Scientist: What is the starting design, and how does it sit on its target?

Colleague: The target is a PDZ domain-containing protein from Hexacorallia; PDZ domains are best known for gripping the tail ends of other proteins.

Target sequence: MASSEVFQVVLSGGAPWGFRLQGGKDFRAPLKIAKVEQGSKAERAGIRPNLYVRSINNDPCETMSHGDALNNIKRTGTNLNLLLCK

Colleague: The binder is a nanobody, numbered here straight along its chain rather than by an antibody scheme.

Starting binder sequence: QVQLVESGGGSVQAGGSLRLSCAASGVTSPINRMGWFRQAPGKQREFVAAINVLDGPPYYADSVKGRFTITRDNAKNTMYLQMDSLKPEDTAVYYCNAIVSKNTNRYKEYWGQGTQVTVSS

This is the structural model for those sequences.
């Protein structure tokens, strides 16, 4: 039975977080980190391009369009909880 | 060693029902999420349903919402998928999936071997 590792990253302090997403249900592609701004909260937390996003604030990303994901992130307060995998 | 074992698959006529079970054994750490994915021949694996075991409502793919119901028996580490109003398009191998705590901020994702569901017109 195969297993893979999934990482939780919690970003604090509110937007801007410093990453861009690509993909989503509406693109028939998995949600991925497309870009990370140098010096950003995302970069300092170890987020890198090409990581897959499995959940945003405990909501499974498999049910999210690209816009749903952006809205979920926009509605977060001062903490953004992500599950990521390579 | 964590193992996920699916059961309850089989053949039914369109409009029929099946109930899938997924039993998790060897679990020594909390389960964060359990769910179902499916894969039809020649297609990509797709999400079906999931439940976060600590909070929140279940989640469903649009194609199954209103027809499928996911539930969990916390005492048994067992998850169920009630599949009603089955359609030929639901024909696939159904895989159980779990995300289980490893340590602080680290999880492992496990998959079952799958169970075949066939819906005849």
């Amino acid at each position: 039975m195969a297993s893979s590792e999934v990482f939780q990253v919690v970003l604090s302090g509110g937007a801007p977080w410093g990453f861009r997403l690509q993909g989503g249900k509406d693109f028939r592609a998995p949600l991925k980190i497309a870009k990370v701004e140098q010096g950003s909260k995302a970069e300092r937390a170890g987020i890198r391009p090409n990581l897959y996003v499995r959940s945003i604030n405990n909501d499974p990303c498999e049910t999210m369009s690209h816009g749903d994901a952006l809205n979920n992130i926009k509605r977060t307060g001062t903490n953004l909880n992500l599950l990521l995998c390579k | 060693q964590v193992q996920l074992v699916e059961s309850g698959g089989g053949s039914v006529q369109a409009g029929g029902s099946l109930r899938l079970s997924c039993a998790a054994s060897g679990v020594t750490s909390p389960i964060n999420r359990m769910g179902w994915f499916r894969q039809a021949p020649g297609k990509q694996r797709e999400f079906v349903a999931a439940i976060n075991v600590l909070d929140g409502p279940p989640y469903y793919a649009d194609s199954v919402k209103g027809r499928f119901t996911i539930t969990r028996d916390n005492a048994k580490n067992t998850m169920y998928l009630q599949m009603d109003s089955l359609k030929p398009e639901d024909t696939a191998v159904y895989y159980c999936n779990a995300i289980v705590s490893k340590n602080t901020n680290r999880y492992k994702e496990y998959w079952g071997q799958g169970t075949q569901v066939t819906v005849s017109s």

Colleague: In the model, its CDR3 lies along a target strand. The backbones of the binder's N105, Y107 and E109 hydrogen-bond with the backbones of the target's Q8, V6 and S4. Around that core, the binder's K102 forms a salt bridge with the target's E5, E109 forms one with R54, R106 packs against F7, and Y110 against S3. CDR1 and CDR2 cover a target loop: R33 rests on P60, N52 hydrogen-bonds to the backbone of N58, and Y59 meets D59 and P60. In the framework, F37 and F47 lean on the target's E62, F47 also touches T63, and D62 pairs with K25. All of this, structures and outcomes alike, is computed rather than measured: likely, but unverified.

Scientist: Take CDR3 first. N105 bonds to Q8 through its backbone and also packs its side chain there. Does N105G affect how the binder binds the target?

Colleague: It doesn't appear to; predicted binding stays about level, and the incumbent remains the starting design. G105 keeps the backbone hydrogen bond with Q8 and loses only the side-chain packing. The likely reading is that the backbone does the useful work here.

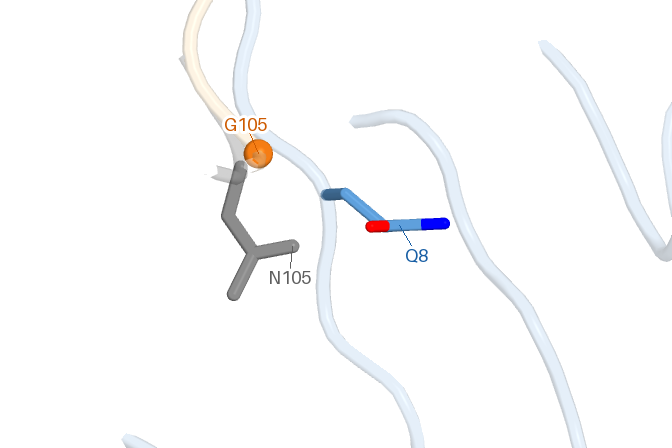
Close-up of N105G, with the old side chain in gray, the new residue in orange and the target's Q8 in blue. In every panel, a dashed line is a polar contact in that particular model; the discussion ignores those that don't recur across predictions.

Scientist: The second trial is K102R, also in CDR3, where the lysine forms a salt bridge with the target's E5. Is that bad news for binding?

Colleague: Neither good nor bad, by the prediction, so K102 stays in the incumbent. R102 shows no steady contact with the target, so the salt bridge is no longer seen. Arginine does keep the positive charge near an acidic residue, which may be enough.

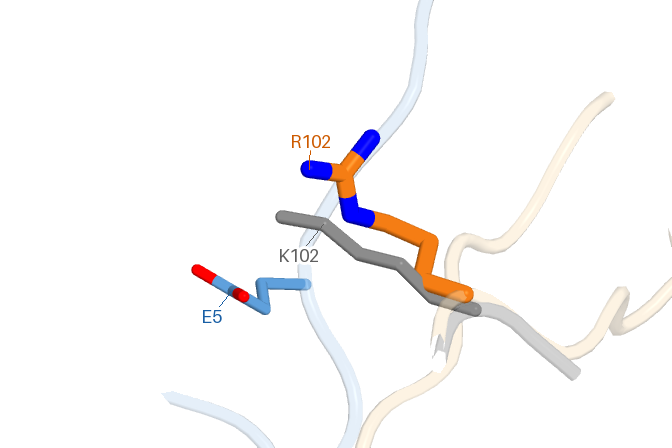
Close-up of K102R, with the target's E5.

Scientist: Now CDR1. R33 packs on the target's P60 but sits close to R54, which carries the same charge. Would R33H be considered an affinity-maturing change?

Colleague: No, it is predicted to erode affinity, and by a large margin. The incumbent keeps R33. The model no longer places the binder with confidence, so H33's contacts can't be read. Histidine is shorter and mostly uncharged at neutral pH, so the loss of a long, charged side chain may be what hurts.

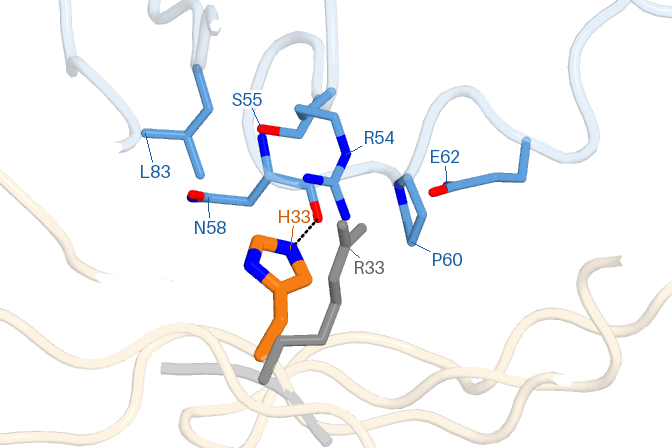
Close-up of R33H, with the target's R54, S55, N58, P60, E62 and L83.

Scientist: In CDR2, Y59 hydrogen-bonds to the target's D59 and packs on D59 and P60. How would you classify the effect of Y59M on binding: increased, decreased or unchanged?

Colleague: Decreased, and strongly, in the prediction; Y59 stays. With M59 the model has no pose it trusts. Methionine is greasy and flexible, with neither an aromatic ring nor a hydroxyl, so it probably can't replace the polar contact with D59.

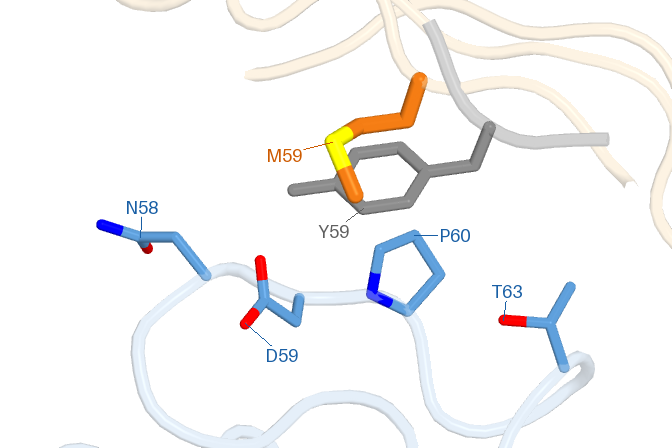
Close-up of Y59M, with the target's N58, D59, P60 and T63.

Scientist: The next trial pairs Y59M with D55E. D55 is also in CDR2 and only grazes the target's N58, while Y59 has the contacts we just covered. Does the pair affect binding?

Colleague: It seems to: binding is predicted to weaken greatly, and neither substitution is carried forward. The placement is again too uncertain to read contacts for E55 or M59. Y59M alone was predicted to do similar harm, so there is no sign that D55E rescues it, but the effect of D55E itself is not isolated.

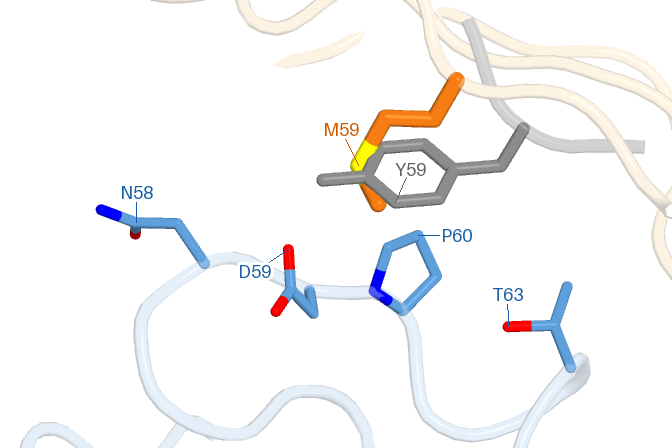
Close-up of Y59M from the pair D55E and Y59M, with the target's N58, D59, P60 and T63.

Scientist: Back to the middle of CDR3. Y107 shares a backbone hydrogen bond with the target's V6, and its side chain packs on V6 and L83. Is Y107P bad news?

Colleague: Yes, very bad news as predicted, and the incumbent keeps Y107. No reliable placement survives for P107. Proline stiffens the chain, which may well disturb the backbone pairing with V6.

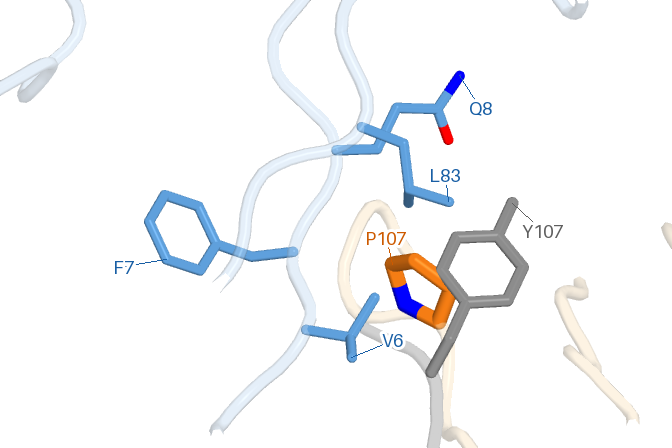
Close-up of Y107P, with the target's V6, F7, Q8 and L83.

Scientist: What about N52I in CDR2? The asparagine's side chain hydrogen-bonds to the backbone of the target's N58. Would the substitution count as affinity-maturing?

Colleague: Yes, it is predicted to mature affinity, and I52 enters the incumbent. The hydrogen bond to N58 goes, and the isoleucine packs on the target's P60 instead. A greasy side chain against a proline is a sensible match, and probably worth more here than the lost polar contact.

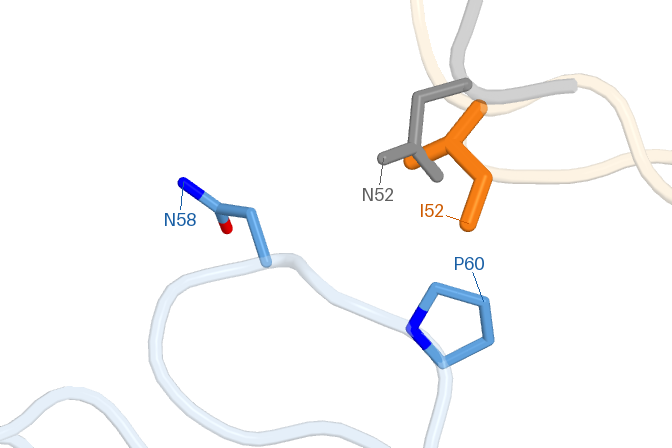
Close-up of N52I, with the target's N58 and P60.

Scientist: With I52 in place, N105G comes up again. N105 still bonds to Q8 through its backbone and packs on it. Increased, decreased or unchanged?

Colleague: Unchanged, according to the prediction, so N105 stays. As before, G105 holds the backbone hydrogen bond with Q8 and gives up the packing. The side chain still seems dispensable with I52 present.

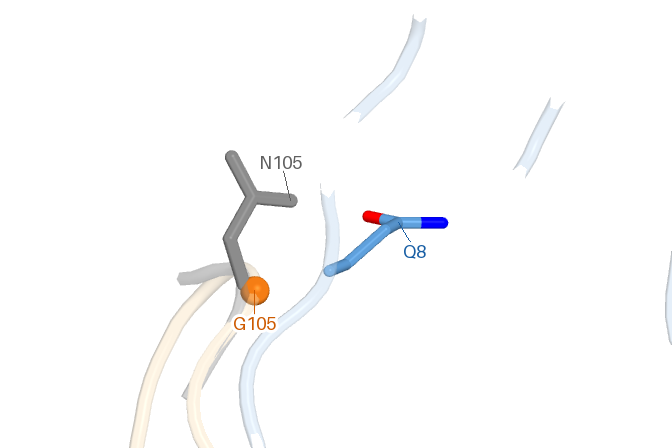
Close-up of N105G in the design carrying I52, with the target's Q8.

Scientist: Then Y107R, at the tyrosine that bonds to V6 through its backbone and packs on V6 and L83. Does it change how the binder binds?

Colleague: It seems to: predicted binding weakens, and Y107 is kept. On paper, R107 looks well placed. It keeps the backbone bond and the packing on V6 and L83, and adds a hydrogen bond to Q8, while N105 stops packing on Q8. The cost may lie in setting a charged side chain against the greasy V6 and L83.

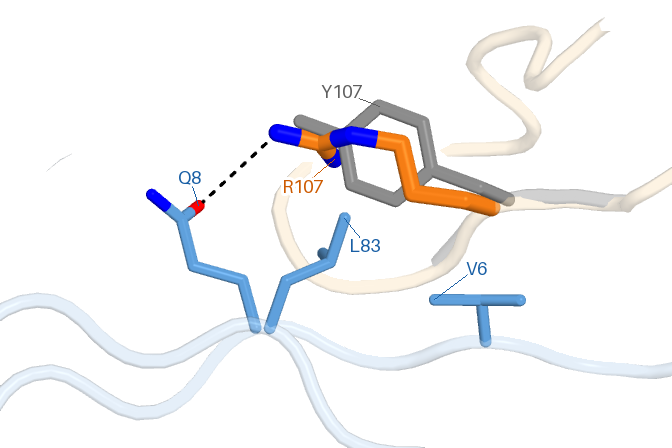
Close-up of Y107R, with the target's V6, Q8 and L83.

Scientist: And Y107A, which cuts the same side chain down to a methyl group? Is that bad news for binding?

Colleague: Yes, the prediction is plainly worse, and Y107 remains. A107 keeps the backbone bond with V6 but no longer packs on V6 or L83. Nearby, R106 takes over the salt bridge with the target's E5 from K102, and N105 loses its packing on Q8. The simplest inference is that the backbone bond isn't enough without a sizeable side chain.

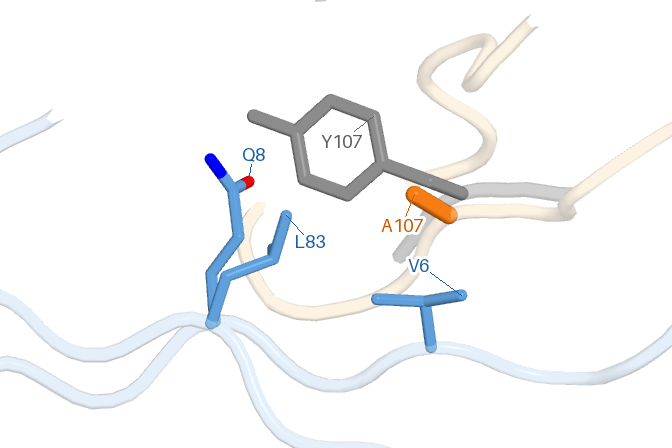
Close-up of Y107A, with the target's V6, Q8 and L83.

Scientist: If size matters there, consider Y107W, which is larger and still aromatic. The tyrosine's contacts are the same as before. Would this one mature affinity?

Colleague: No, it is predicted to erode affinity badly, so Y107 holds its place. Yet W107 keeps the backbone bond with V6, packs on V6 and L83, and touches Q8 as well. The contacts don't explain the drop. Tryptophan's extra bulk is a possible cause, but only a guess.

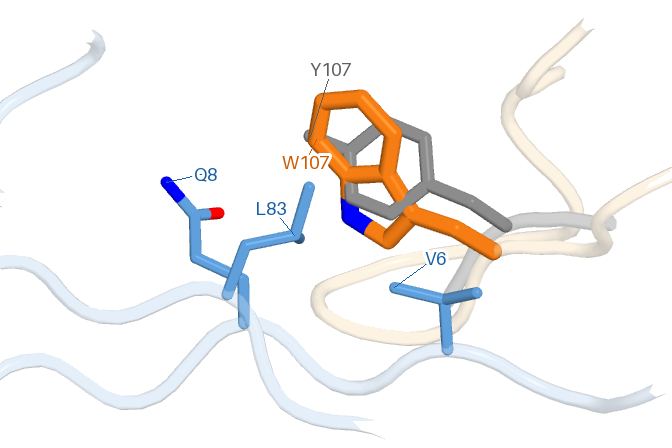
Close-up of Y107W, with the target's V6, Q8 and L83.

Scientist: Let's return to CDR1. In the incumbent, R33 packs on P60, hydrogen-bonds to the backbone of R54 and forms a salt bridge with the target's E62, though R54's like charge is still close. How do you classify R33Y?

Colleague: Decreased, by a large predicted margin; R33 stays. The model can't settle on a placement with Y33. Tyrosine can pack, but it has no positive charge to pair with E62, which is the likeliest loss.

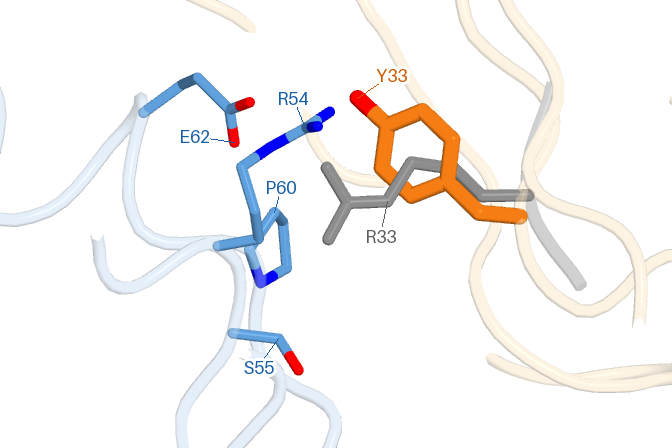
Close-up of R33Y, with the target's R54, S55, P60 and E62.

Scientist: I99, in CDR3, only brushes the target's R54 and L83. Does I99L, a swap between two greasy residues of equal size, affect binding?

Colleague: It seems to: binding is predicted to weaken, and I99 is retained. L99 actually packs on the target's V6, so the contacts don't account for the loss. The two side chains branch differently, and that change of shape may matter.

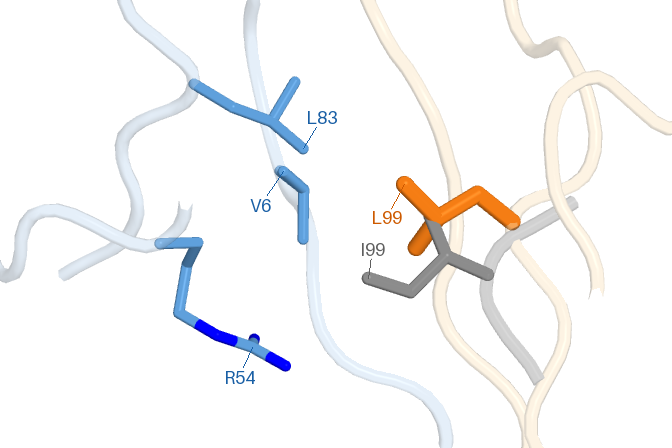
Close-up of I99L, with the target's V6, R54 and L83.

Scientist: Next is a pair, Y59W with E109A. Y59 hydrogen-bonds to D59 and packs on P60. E109, in CDR3, has its backbone bond with S4 and a salt bridge with R54. Is the pair bad news?

Colleague: Yes, seriously bad news in the prediction, and both original residues stay. Neither W59 nor A109 can be placed with confidence. Alanine can't form a salt bridge with R54, and tryptophan lacks tyrosine's hydroxyl, but the trial can't say which substitution does the damage.

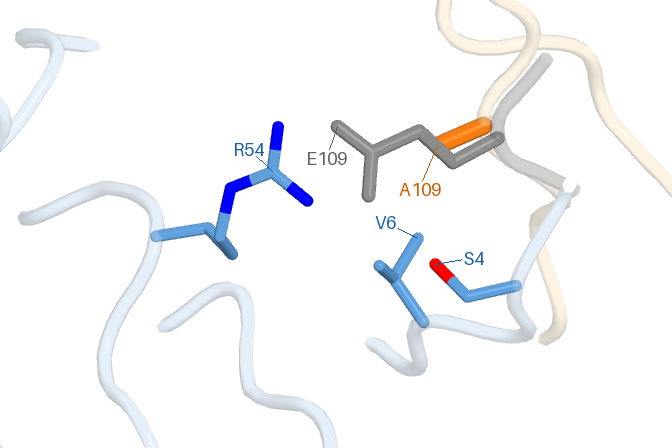
Close-up of E109A from the pair Y59W and E109A, with the target's S4, V6 and R54.

Scientist: And Y107F together with E109G? Y107 has its backbone bond and its packing on V6 and L83, and E109 its bond with S4 and salt bridge with R54. Would the pair be affinity-maturing?

Colleague: No, the prediction is a large loss of affinity, and neither is carried forward. The placement is again unreliable. Y107F removes only a hydroxyl, whereas E109G removes a whole charged side chain, so losing the partner for R54 could matter more. Without the single substitutions, that stays open.

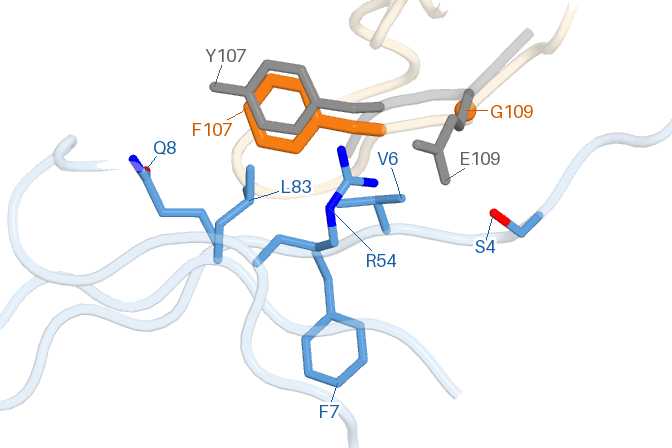
Close-up of Y107F and E109G, with the target's S4, V6, F7, Q8, R54 and L83.

Scientist: Here is a pair away from the contact surface: S29L in CDR1 and L54E in CDR2. Neither old residue has a steady contact with the target. Increased, decreased or unchanged?

Colleague: Increased, as predicted, and both L29 and E54 join I52 in the incumbent. Neither new residue touches the target steadily either, so the contacts don't explain the gain. Nor can it be divided between the two.

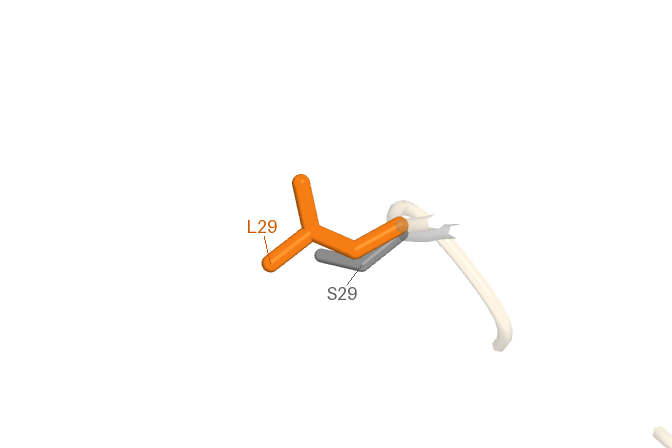
Close-up of S29L from the pair S29L and L54E, with no target residue close enough to be drawn.

Scientist: P57K is in CDR2 too, and P57 has no steady contact with the target. Does it affect binding?

Colleague: It seems to: predicted binding improves, and K57 is carried forward. The lysine makes no steady contact either, so the cause isn't visible at the interface.

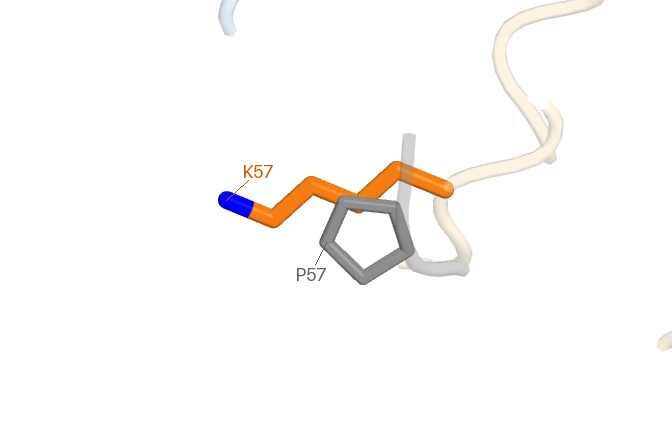
Close-up of P57K, with no target residue close enough to be drawn.

Scientist: Now D55T with K102R. In this incumbent D55 has no steady contact, and K102 holds its salt bridge with the target's E5. Is the pair bad news?

Colleague: Neither good nor bad, as predicted, so D55 and K102 stay. R102 forms the salt bridge with E5 this time, T55 touches nothing steadily, and Y59 gains some packing on D59. Keeping the positive charge opposite E5 probably explains why so little changes.

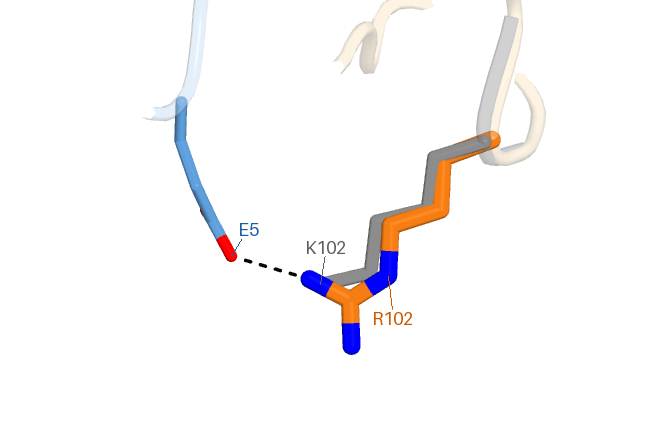
Close-up of K102R from the pair D55T and K102R, with the target's E5.

Scientist: One more trial of N105G, now with L29, I52, E54 and K57 all present. N105 still has its backbone bond and its packing on Q8. Would it mature affinity?

Colleague: No, predicted affinity stays flat, and N105 is kept. G105 again retains the backbone bond with Q8 and loses the packing, which fits the idea that the side chain adds little.

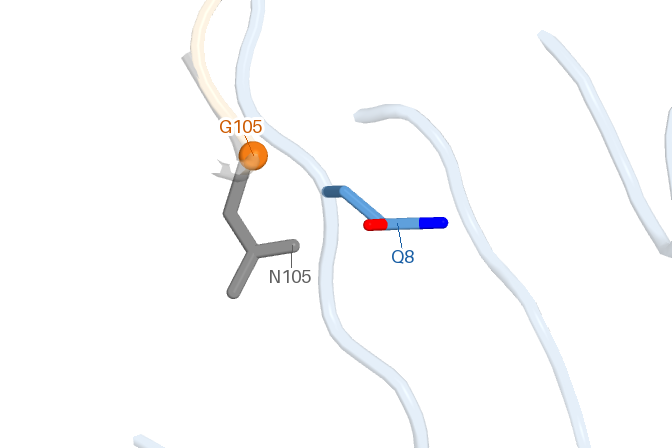
Close-up of N105G in the design carrying L29, I52, E54 and K57, with the target's Q8.

Scientist: So which design ends up best?

Colleague: The incumbent with S29L, N52I, L54E and P57K. It is predicted to bind far better than the starting design, and its modelled interface is confident.

Final binder sequence: QVQLVESGGGSVQAGGSLRLSCAASGVTLPINRMGWFRQAPGKQREFVAAIIVEDGKPYYADSVKGRFTITRDNAKNTMYLQMDSLKPEDTAVYYCNAIVSKNTNRYKEYWGQGTQVTVSS

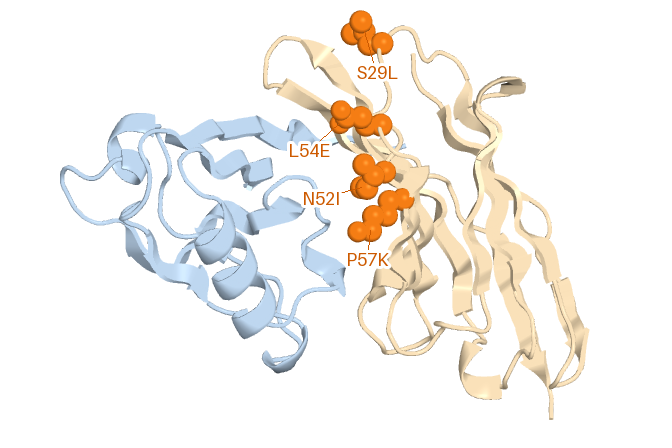
The whole final complex, with the target in pale blue, the binder in pale orange and the side chains that differ from the start as orange spheres.

Scientist: What does this target want from a binder, then?

Colleague: The predictions favor a CDR3 that pairs backbone to backbone with the target's S4, V6 and Q8. At 107, keep tyrosine: proline, arginine, alanine and tryptophan each did worse alone, and phenylalanine failed alongside E109G. Good-looking contacts are no guarantee there, as arginine and tryptophan show. At 105 the side chain hardly matters, and at 102 either lysine or arginine serves opposite E5. At 99, isoleucine is favored over leucine.

Scientist: And around the loop?

Colleague: Keep a long, positive arginine at 33, within reach of the target's E62; histidine and tyrosine both did much worse. At 59, keep tyrosine, which is polar and aromatic, against D59 and P60. Methionine is a poor substitute, and tryptophan was tried only together with E109A. At 52, a greasy isoleucine against P60 is favored over asparagine. An acidic residue at 109 looks sensible opposite R54, but it was only ever changed alongside another residue, so its own weight is unproven.

Scientist: Anything beyond the contacts?

Colleague: Yes. Positions 29, 54 and 57 touch nothing steadily, yet changes there are predicted to help, with the credit for 29 and 54 shared. Residues outside the interface are worth testing too, even when the model doesn't show why they matter.